Engineer: A tyrosine on a helix stands out at this site, close to the strand that ends the chain. The target is a DUF493 domain-containing protein from Gammaproteobacteria: MSNDTLLEFPCEFPIKMMGKDTDEFHATARALVEKHTGPLDDTRIQTAQSRNGRFVSITVTVEAVSQQQLDAIYTDVSAHEAVLMAL

The starting binder is a nanobody, numbered sequentially along the chain shown: QVQLVESGGGSVQAGGSLRLSCAASGSLSSFLTKAWFRQAPGKGREGVAVIGIRTDYADAVKGRFTISQDNAKNTLYLQMNSLKPEDTAMYYCAALAAYINEYHWQEPEFYDYWGQGTQVTVSS

Predicted complex (target, then binder):
């Protein structure tokens, strides 16, 4: 990850994904994270219109348990064509 | 406002090497994705190399070009070896404050920050 800050685990970590506003993207964004965390309740998922309105952002806030878990999530997220960008 | 400035371009014979540099006025580490693009006369901008979650290259340059960065010097590099006449182009440094998808890193419209470019000319 580009930040140089060491995380203390477990921690609340927001994972922001951007994609087209489709049912497929909404389901995919959640599934990619849940693959590594297990089921998440709906309160952990926030949706917002991206800058300029072309895309939607989905932020999934997880209780991250390790750097390895976060790295695995970002690897899957960046490899899925429905997720155009991730933070 | 962050500025990106390329240097290191020039003329070289086929088979030669050049190293391009891209200096950032702000912190380079704040950009999660950094890339090199090039534009040959009469063509669109094409992605050459990217550092993001992973490092990747255009097929045409794999094994010959290496992207790297030095955060202490706030500089992105492109080492270009075994240069060919078809590598002749204006080379641009680009950056984005997000991780870009591996299927879309070559699309210039997703990058928010750009340098002015440095010319590379490879003669036969």
């Amino acid at each position: 990850m580009s930040n140089d800050t060491l995380l203390e685990f477990p921690c609340e970590f927001p994972i922001k994904m951007m994609g087209k506003d489709t049912d497929e993207f909404h389901a995919t964004a959640r599934a990619l994270v849940e693959k590594h965390t297990g089921p998440l309740d709906d309160t952990r998922i926030q949706t917002a219109q991206s800058r300029n309105g072309r895309f939607v952002s989905i932020t999934v806030t997880v209780e991250a348990v390790s750097q390895q878990q976060l790295d695995a999530i970002y690897t899957d997220v960046s490899a899925h064509e429905a997720v155009l960008m991730a933070l | 406002q962050v500025q990106l400035v390329e240097s290191g371009g020039g003329s070289v014979q086929a088979g030669g090497s050049l190293r391009l540099s891209c200096a950032a006025s702000g912190s380079l580490s704040s950009f999660l994705t950094k890339a090199w693009f090039r534009q040959a006369p009469g063509k669109g901008r094409e992605g050459v190399a990217v550092i993001g979650i992973r490092t990747d290259y255009a097929d045409a340059v794999k094994g010959r070009f290496t992207i790297s960065q030095d955060n202490a010097k706030n500089t992105l590099y492109l080492q270009m070896n075994s240069l060919k006449p078809e590598d002749t182009a204006m080379y641009y440094c680009a950056a984005l404050a997000a991780y870009i998808n591996e299927y879309h890193w070559q699309e210039p419209e997703f990058y928010d920050y750009w340098g002015q470019g440095t010319q590379v000319t490879v003669s036969s």

How do they meet?

Analyst: Every structure and effect here is a computed prediction, unconfirmed by experiment. The binder's CDR3 pairs with the target's last strand, Y99 and N101 making backbone hydrogen bonds to A86 and L84. The target's tyrosine, Y74, meets the binder's Y99 and, from CDR2, I53. The binder's L96 and F110 lie against target M85.

Engineer: Call the best design so far the reference. What happens with the binder swaps L32->I, I53->V, L96->K and H104->T?

Analyst: The predicted effect is strongly negative, and the nanobody has no reliable placement. In the reference, I53 rests on target Y74 and S78, L96 on M85, and H104 on L84. A charged lysine may suit the methionine badly, but this step cannot separate the swaps.

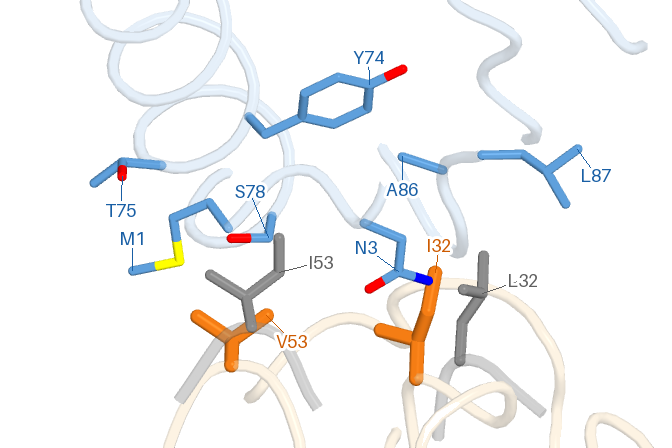
Binder swaps I53->V and L32->I near target Y74, S78 and L87, with old side chains gray, new ones orange and target residues blue. The close-ups each come from a single predicted structure, whose polar contacts are dashed; the description keeps to bonds found in a majority of the models.

Engineer: How about S29->Y, N101->Y, E102->H and Y103->R?

Analyst: That is a far poorer predicted binder, with an uncertain pose. The original N101 hydrogen-bonds to the target backbone at H80 and V83, while E102 and Y103 lie on target A79 and E81. Tyrosine may be too bulky at 101, though its neighbours change too.

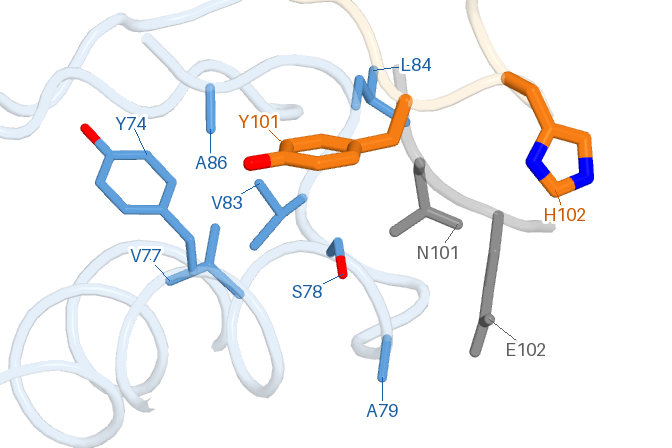
N101->Y and E102->H beside target S78, A79, V83 and L84.

Engineer: And Y99->A alone?

Analyst: It is predicted to be harmful, leaving no dependable pose. Alanine lacks the ring that sits against target Y74 and A86 and the hydroxyl that can reach the S2 backbone. It could still pair through its own backbone, so the side chain appears to matter.

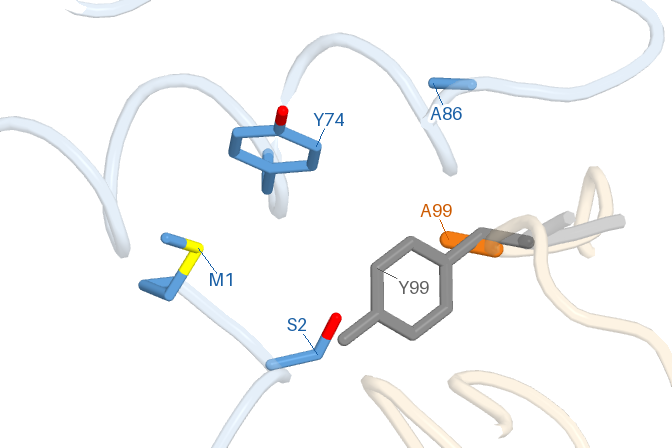
Y99->A with target M1, S2, Y74 and A86.

Engineer: What does Y99->F do?

Analyst: It is predicted to be tolerated, with about the same result, so the reference keeps tyrosine. Phenylalanine loses the hydrogen bond to target S2 and leans on M1 and S2 in place of Y74, while still pairing with A86. This suggests the ring matters more than the hydroxyl.

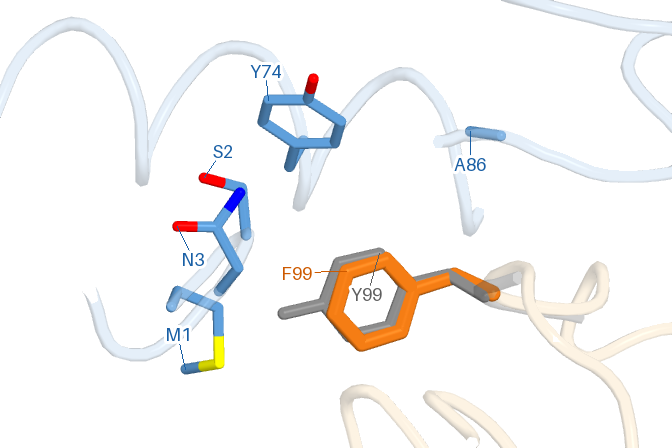
Y99->F among target M1, S2, Y74 and A86.

Engineer: Take S29->I, Y99->T, I100->Y and N101->S together.

Analyst: They are expected to reduce affinity sharply, and the complex is unresolved. Threonine removes the ring beside target Y74, a plausible cause given the alanine result. The separate effects at 29, 100 and 101 are hidden.

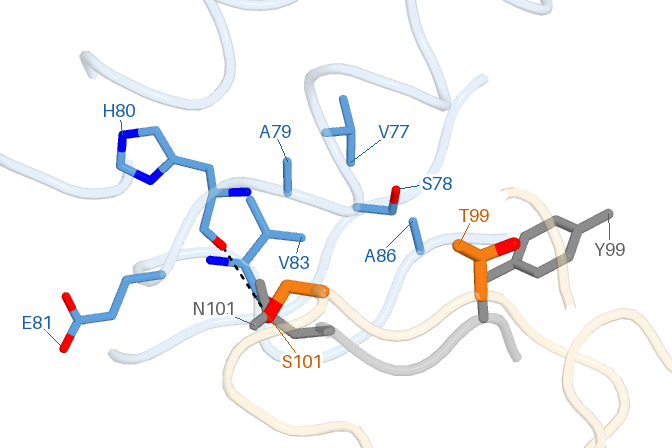
N101->S and Y99->T near target H80, V83 and A86.

Engineer: What about S29->P, L32->V, I53->F and Y99->N?

Analyst: This step is predicted to be very damaging, with no trustworthy placement. I53 and Y99 both meet target Y74 in the reference. Enlarging one while making the other small and polar may spoil that fit, though the CDR1 swaps at 29 and 32 could contribute.

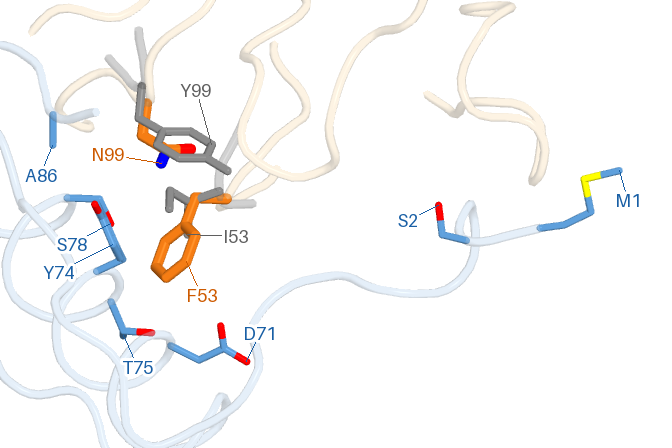
I53->F and Y99->N around target Y74, T75, S78 and A86.

Engineer: And F31->N, L32->I, I53->V and L96->Y?

Analyst: The predicted effect is heavily negative, and no pose is convincing. Valine shortens the side chain facing target Y74, and tyrosine adds bulk by target M85. The binder's F31 has no lasting target contact to lose. No single swap can be blamed.

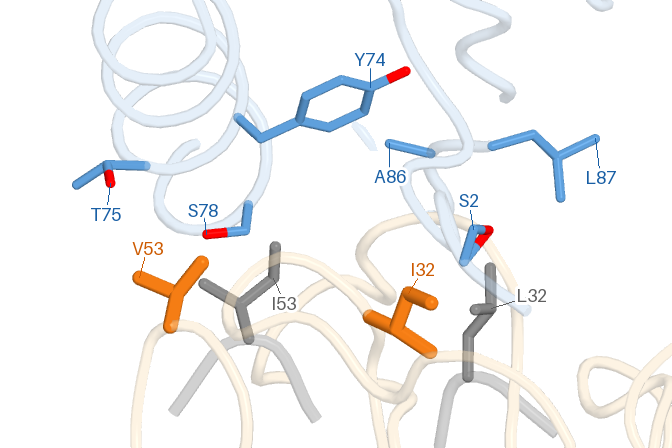
I53->V and L32->I alongside target Y74, S78, A86 and L87.

Engineer: How do L96->V and N101->S fare?

Analyst: The pair is predicted to be helpful, and both enter the reference. Serine keeps the hydrogen bond to the target's V83 backbone and the pairing with L84, loses the bond to H80, and settles against S78. V96 only grazes target M85, but the binder's I100 now meets it, and Y103 reaches target H80. Smaller side chains may let the loop seat better, though neither swap is isolated.

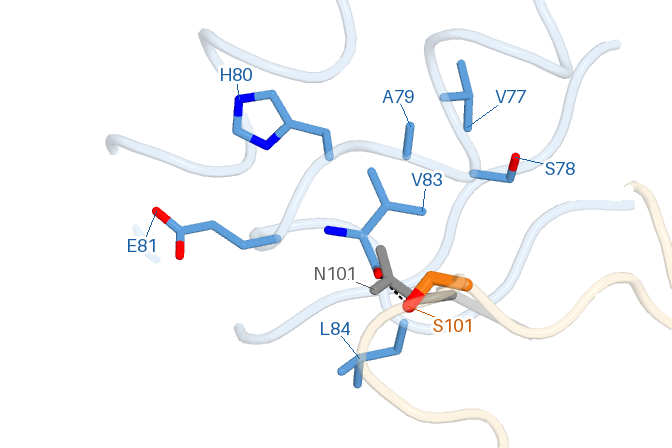
N101->S beside target S78, H80, V83 and L84.

Engineer: From there, what of L32->F, Y99->Q, S101->F and E102->G?

Analyst: A much poorer predicted binder results, without a clear pose. The ring by target Y74 disappears, and a large nonpolar group replaces the serine bonded to target V83. Glycine could also loosen the backbone that pairs with target S78. Any of these might contribute.

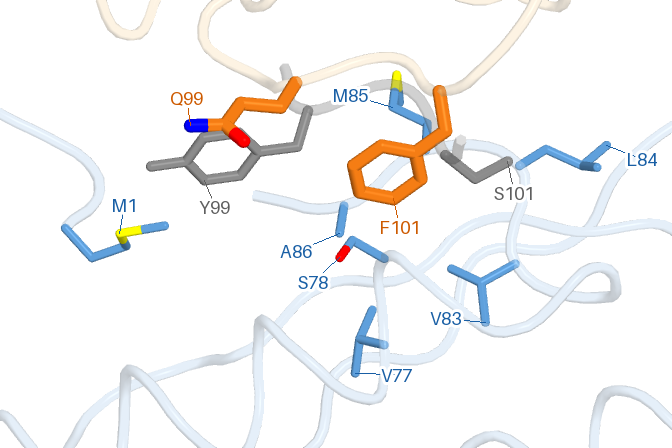
S101->F and Y99->Q near target S78, V83, L84 and A86.

Engineer: What follows from L32->R, A97->E, Y99->F and S101->R?

Analyst: They are expected to reduce affinity greatly, and the pose shifts. R101 hydrogen-bonds to the target backbone at S78, H80 and V83, and the binder's E107 gains a salt bridge to the target's R54. However, I53 leaves target Y74, and E102 loses its pairing with target S78. The new polar contacts apparently fail to make up for the original seating.

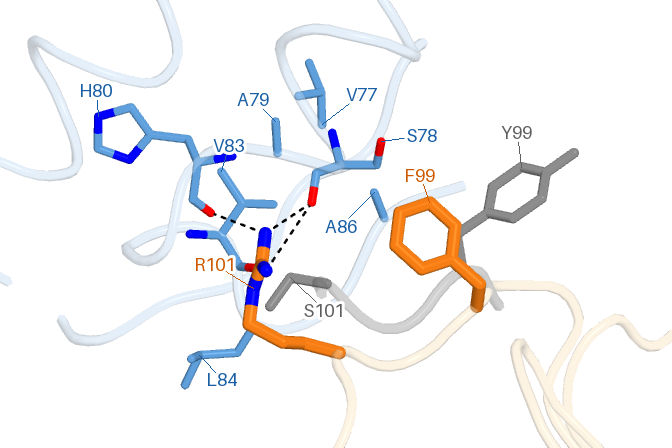
S101->R and Y99->F with target S78, H80, V83 and A86.

Engineer: And E102->K alone?

Analyst: The predicted effect is positive, so lysine joins the reference. Like glutamate, it pairs with the target's S78 backbone and rests on A79, so its own contacts don't explain the gain. Elsewhere, I53 trades target M1 for T75, and the binder's R54, in CDR2, gains packing and a hydrogen bond at target S78. Reversing the charge may free that arginine to face the helix.

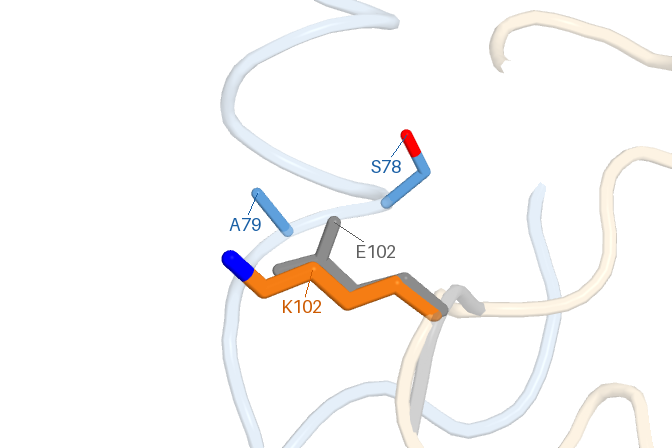
E102->K next to target S78 and A79.

Engineer: How about I53->L, S101->R, K102->W and Y103->P?

Analyst: That step is predicted to be severely harmful, and the placement becomes unreliable. Arginine may crowd the serine's spot by target V83 and L84. Proline removes the ring lying on target H80 and E81 and constrains the loop. Their shares of the loss are unknown.

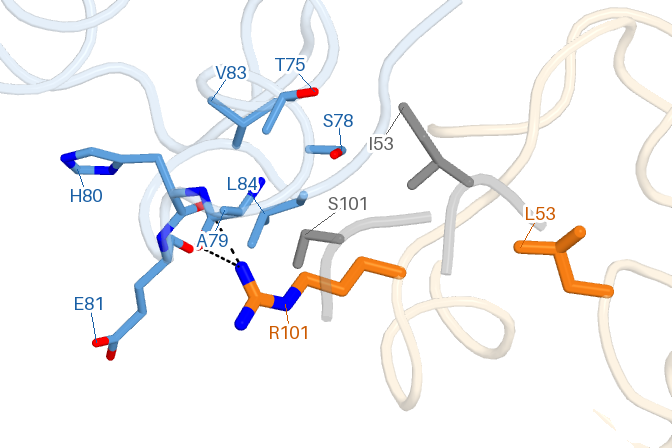
S101->R and I53->L near target T75, S78, V83 and L84.

Engineer: What does Y99->W do?

Analyst: It gives a poorer predicted binder. Tryptophan keeps tyrosine's contacts with target Y74 and A86, but the binder's I53 and R54 lose their packing on target T75 and S78. The larger ring may nudge CDR2 away from the helix.

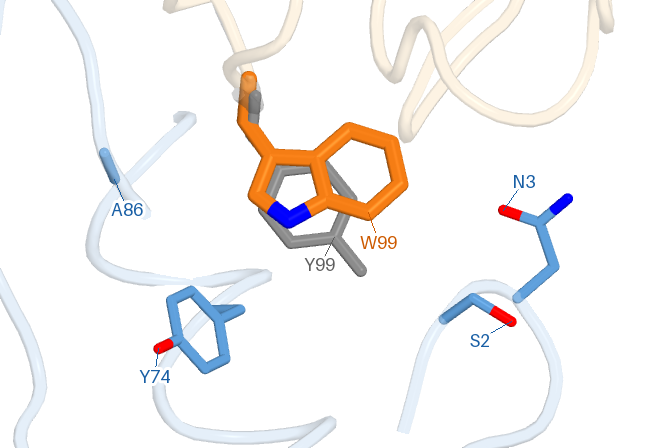
Y99->W with target S2, N3, Y74 and A86.

Engineer: And R54->K with Y99->N?

Analyst: Together they are predicted to be highly damaging, with no settled pose. The binder's R54 hydrogen-bonds to target T75 and S78, an arrangement lysine may not reproduce. Asparagine also gives up the ring on target Y74, so either swap could be responsible.

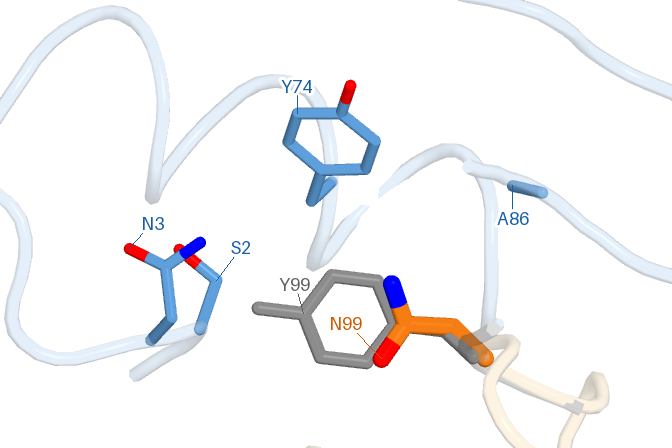
Y99->N beside target S2, N3, Y74 and A86.

Engineer: What about R54->T and V96->L?

Analyst: Their predicted effect is negative. Leucine restores fuller contact with target M85, but threonine loses arginine's hold on target T75, S78 and A79. Its short reach is a plausible cause, although the return to leucine may also count.

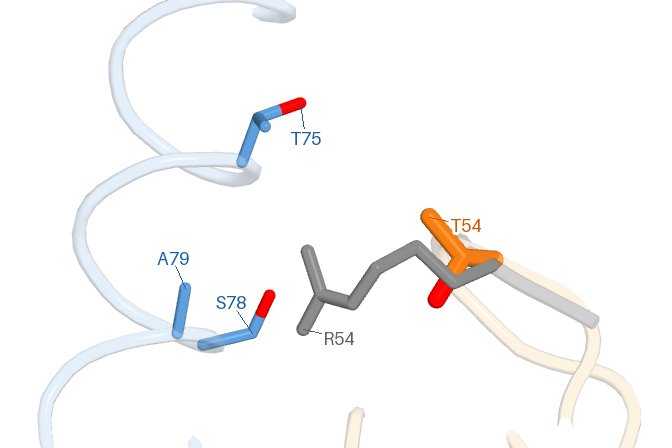
R54->T near target T75, S78 and A79.

Engineer: How do D56->L, A97->N, F110->L and D112->Q fare?

Analyst: They are expected to enhance affinity, and all pass into the reference. L110 sits on target M85 as phenylalanine does, 97 still only brushes target L87, and 56 and 112 make no consistent contact. The binder's A98 gains target M85, S101 bonds to the target's H80 backbone, and Y103 meets target A79, while some packing on S78 goes. The loop may seat better, or shedding aspartates may suit an acidic target, but no swap earns the credit alone.

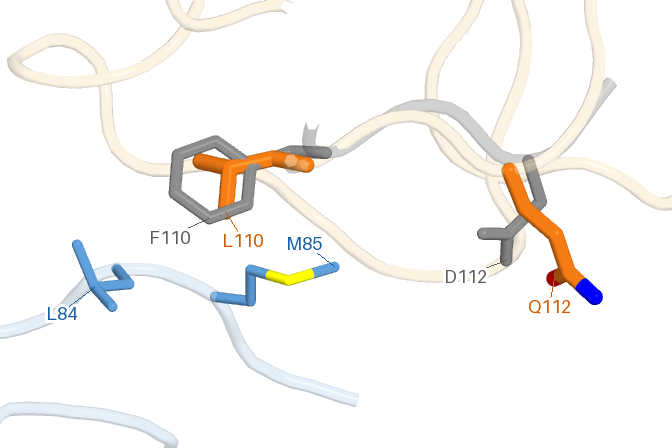
F110->L and D112->Q with target L84 and M85.

Engineer: And R54->Y, N97->Y, I100->L and S101->K?

Analyst: That is a far poorer predicted binder, with no credible pose, so the reference stands. Tyrosine replaces the arginine bonded to the target helix, and a long lysine replaces the serine tucked against target H80 and V83. Both could disrupt hydrogen bonding, though the other swaps cannot be excluded.

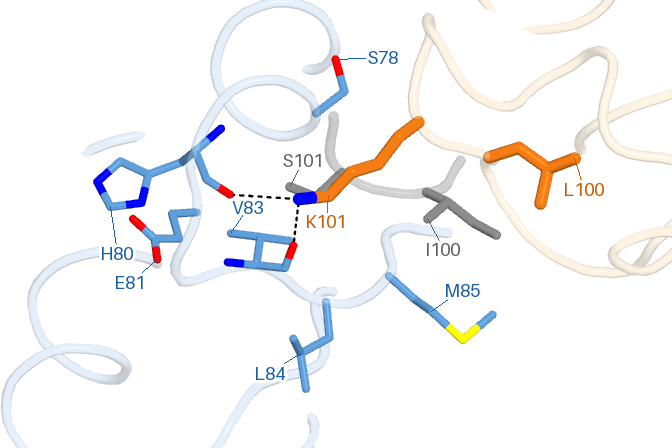
S101->K and I100->L near target H80, V83, L84 and M85.

Engineer: Which design comes out best overall?

Analyst: The one carrying D56->L, L96->V, A97->N, N101->S, E102->K, F110->L and D112->Q. It is a far better predicted binder than the start, with a confidently modelled interface: QVQLVESGGGSVQAGGSLRLSCAASGSLSSFLTKAWFRQAPGKGREGVAVIGIRTLYADAVKGRFTISQDNAKNTLYLQMNSLKPEDTAMYYCAAVNAYISKYHWQEPELYQYWGQGTQVTVSS

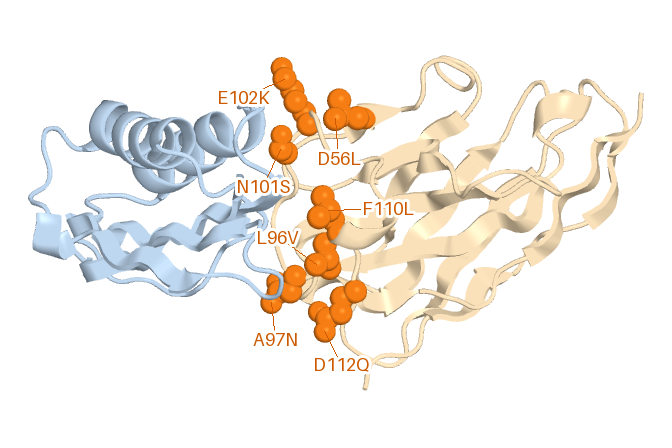
The whole final complex, with the target pale blue, the binder pale orange and side chains that differ from the start as orange spheres.

Engineer: So what does this target want from a binder?

Analyst: The predictions favor a CDR3 whose backbone at 99, 101 and 102 pairs with target A86, L84 and S78. Position 99 does best with a single aromatic ring, tyrosine or phenylalanine, and lysine is preferred to glutamate at 102. A small polar residue appears to suit 101, though that evidence comes from combined swaps.

Around that core, the favored binder covers target M85 with modest nonpolar side chains at 96, 98 and 110, and sets Y103 and H104 along the target from A79 to L84. On the target helix, it puts I53 against Y74 and uses R54 to hydrogen-bond to T75 and S78.

The predictions argue against removing or enlarging the ring at 99. Less certainly, since these swaps never come alone, they also disfavor bulky residues at 101 and replacing I53 or R54.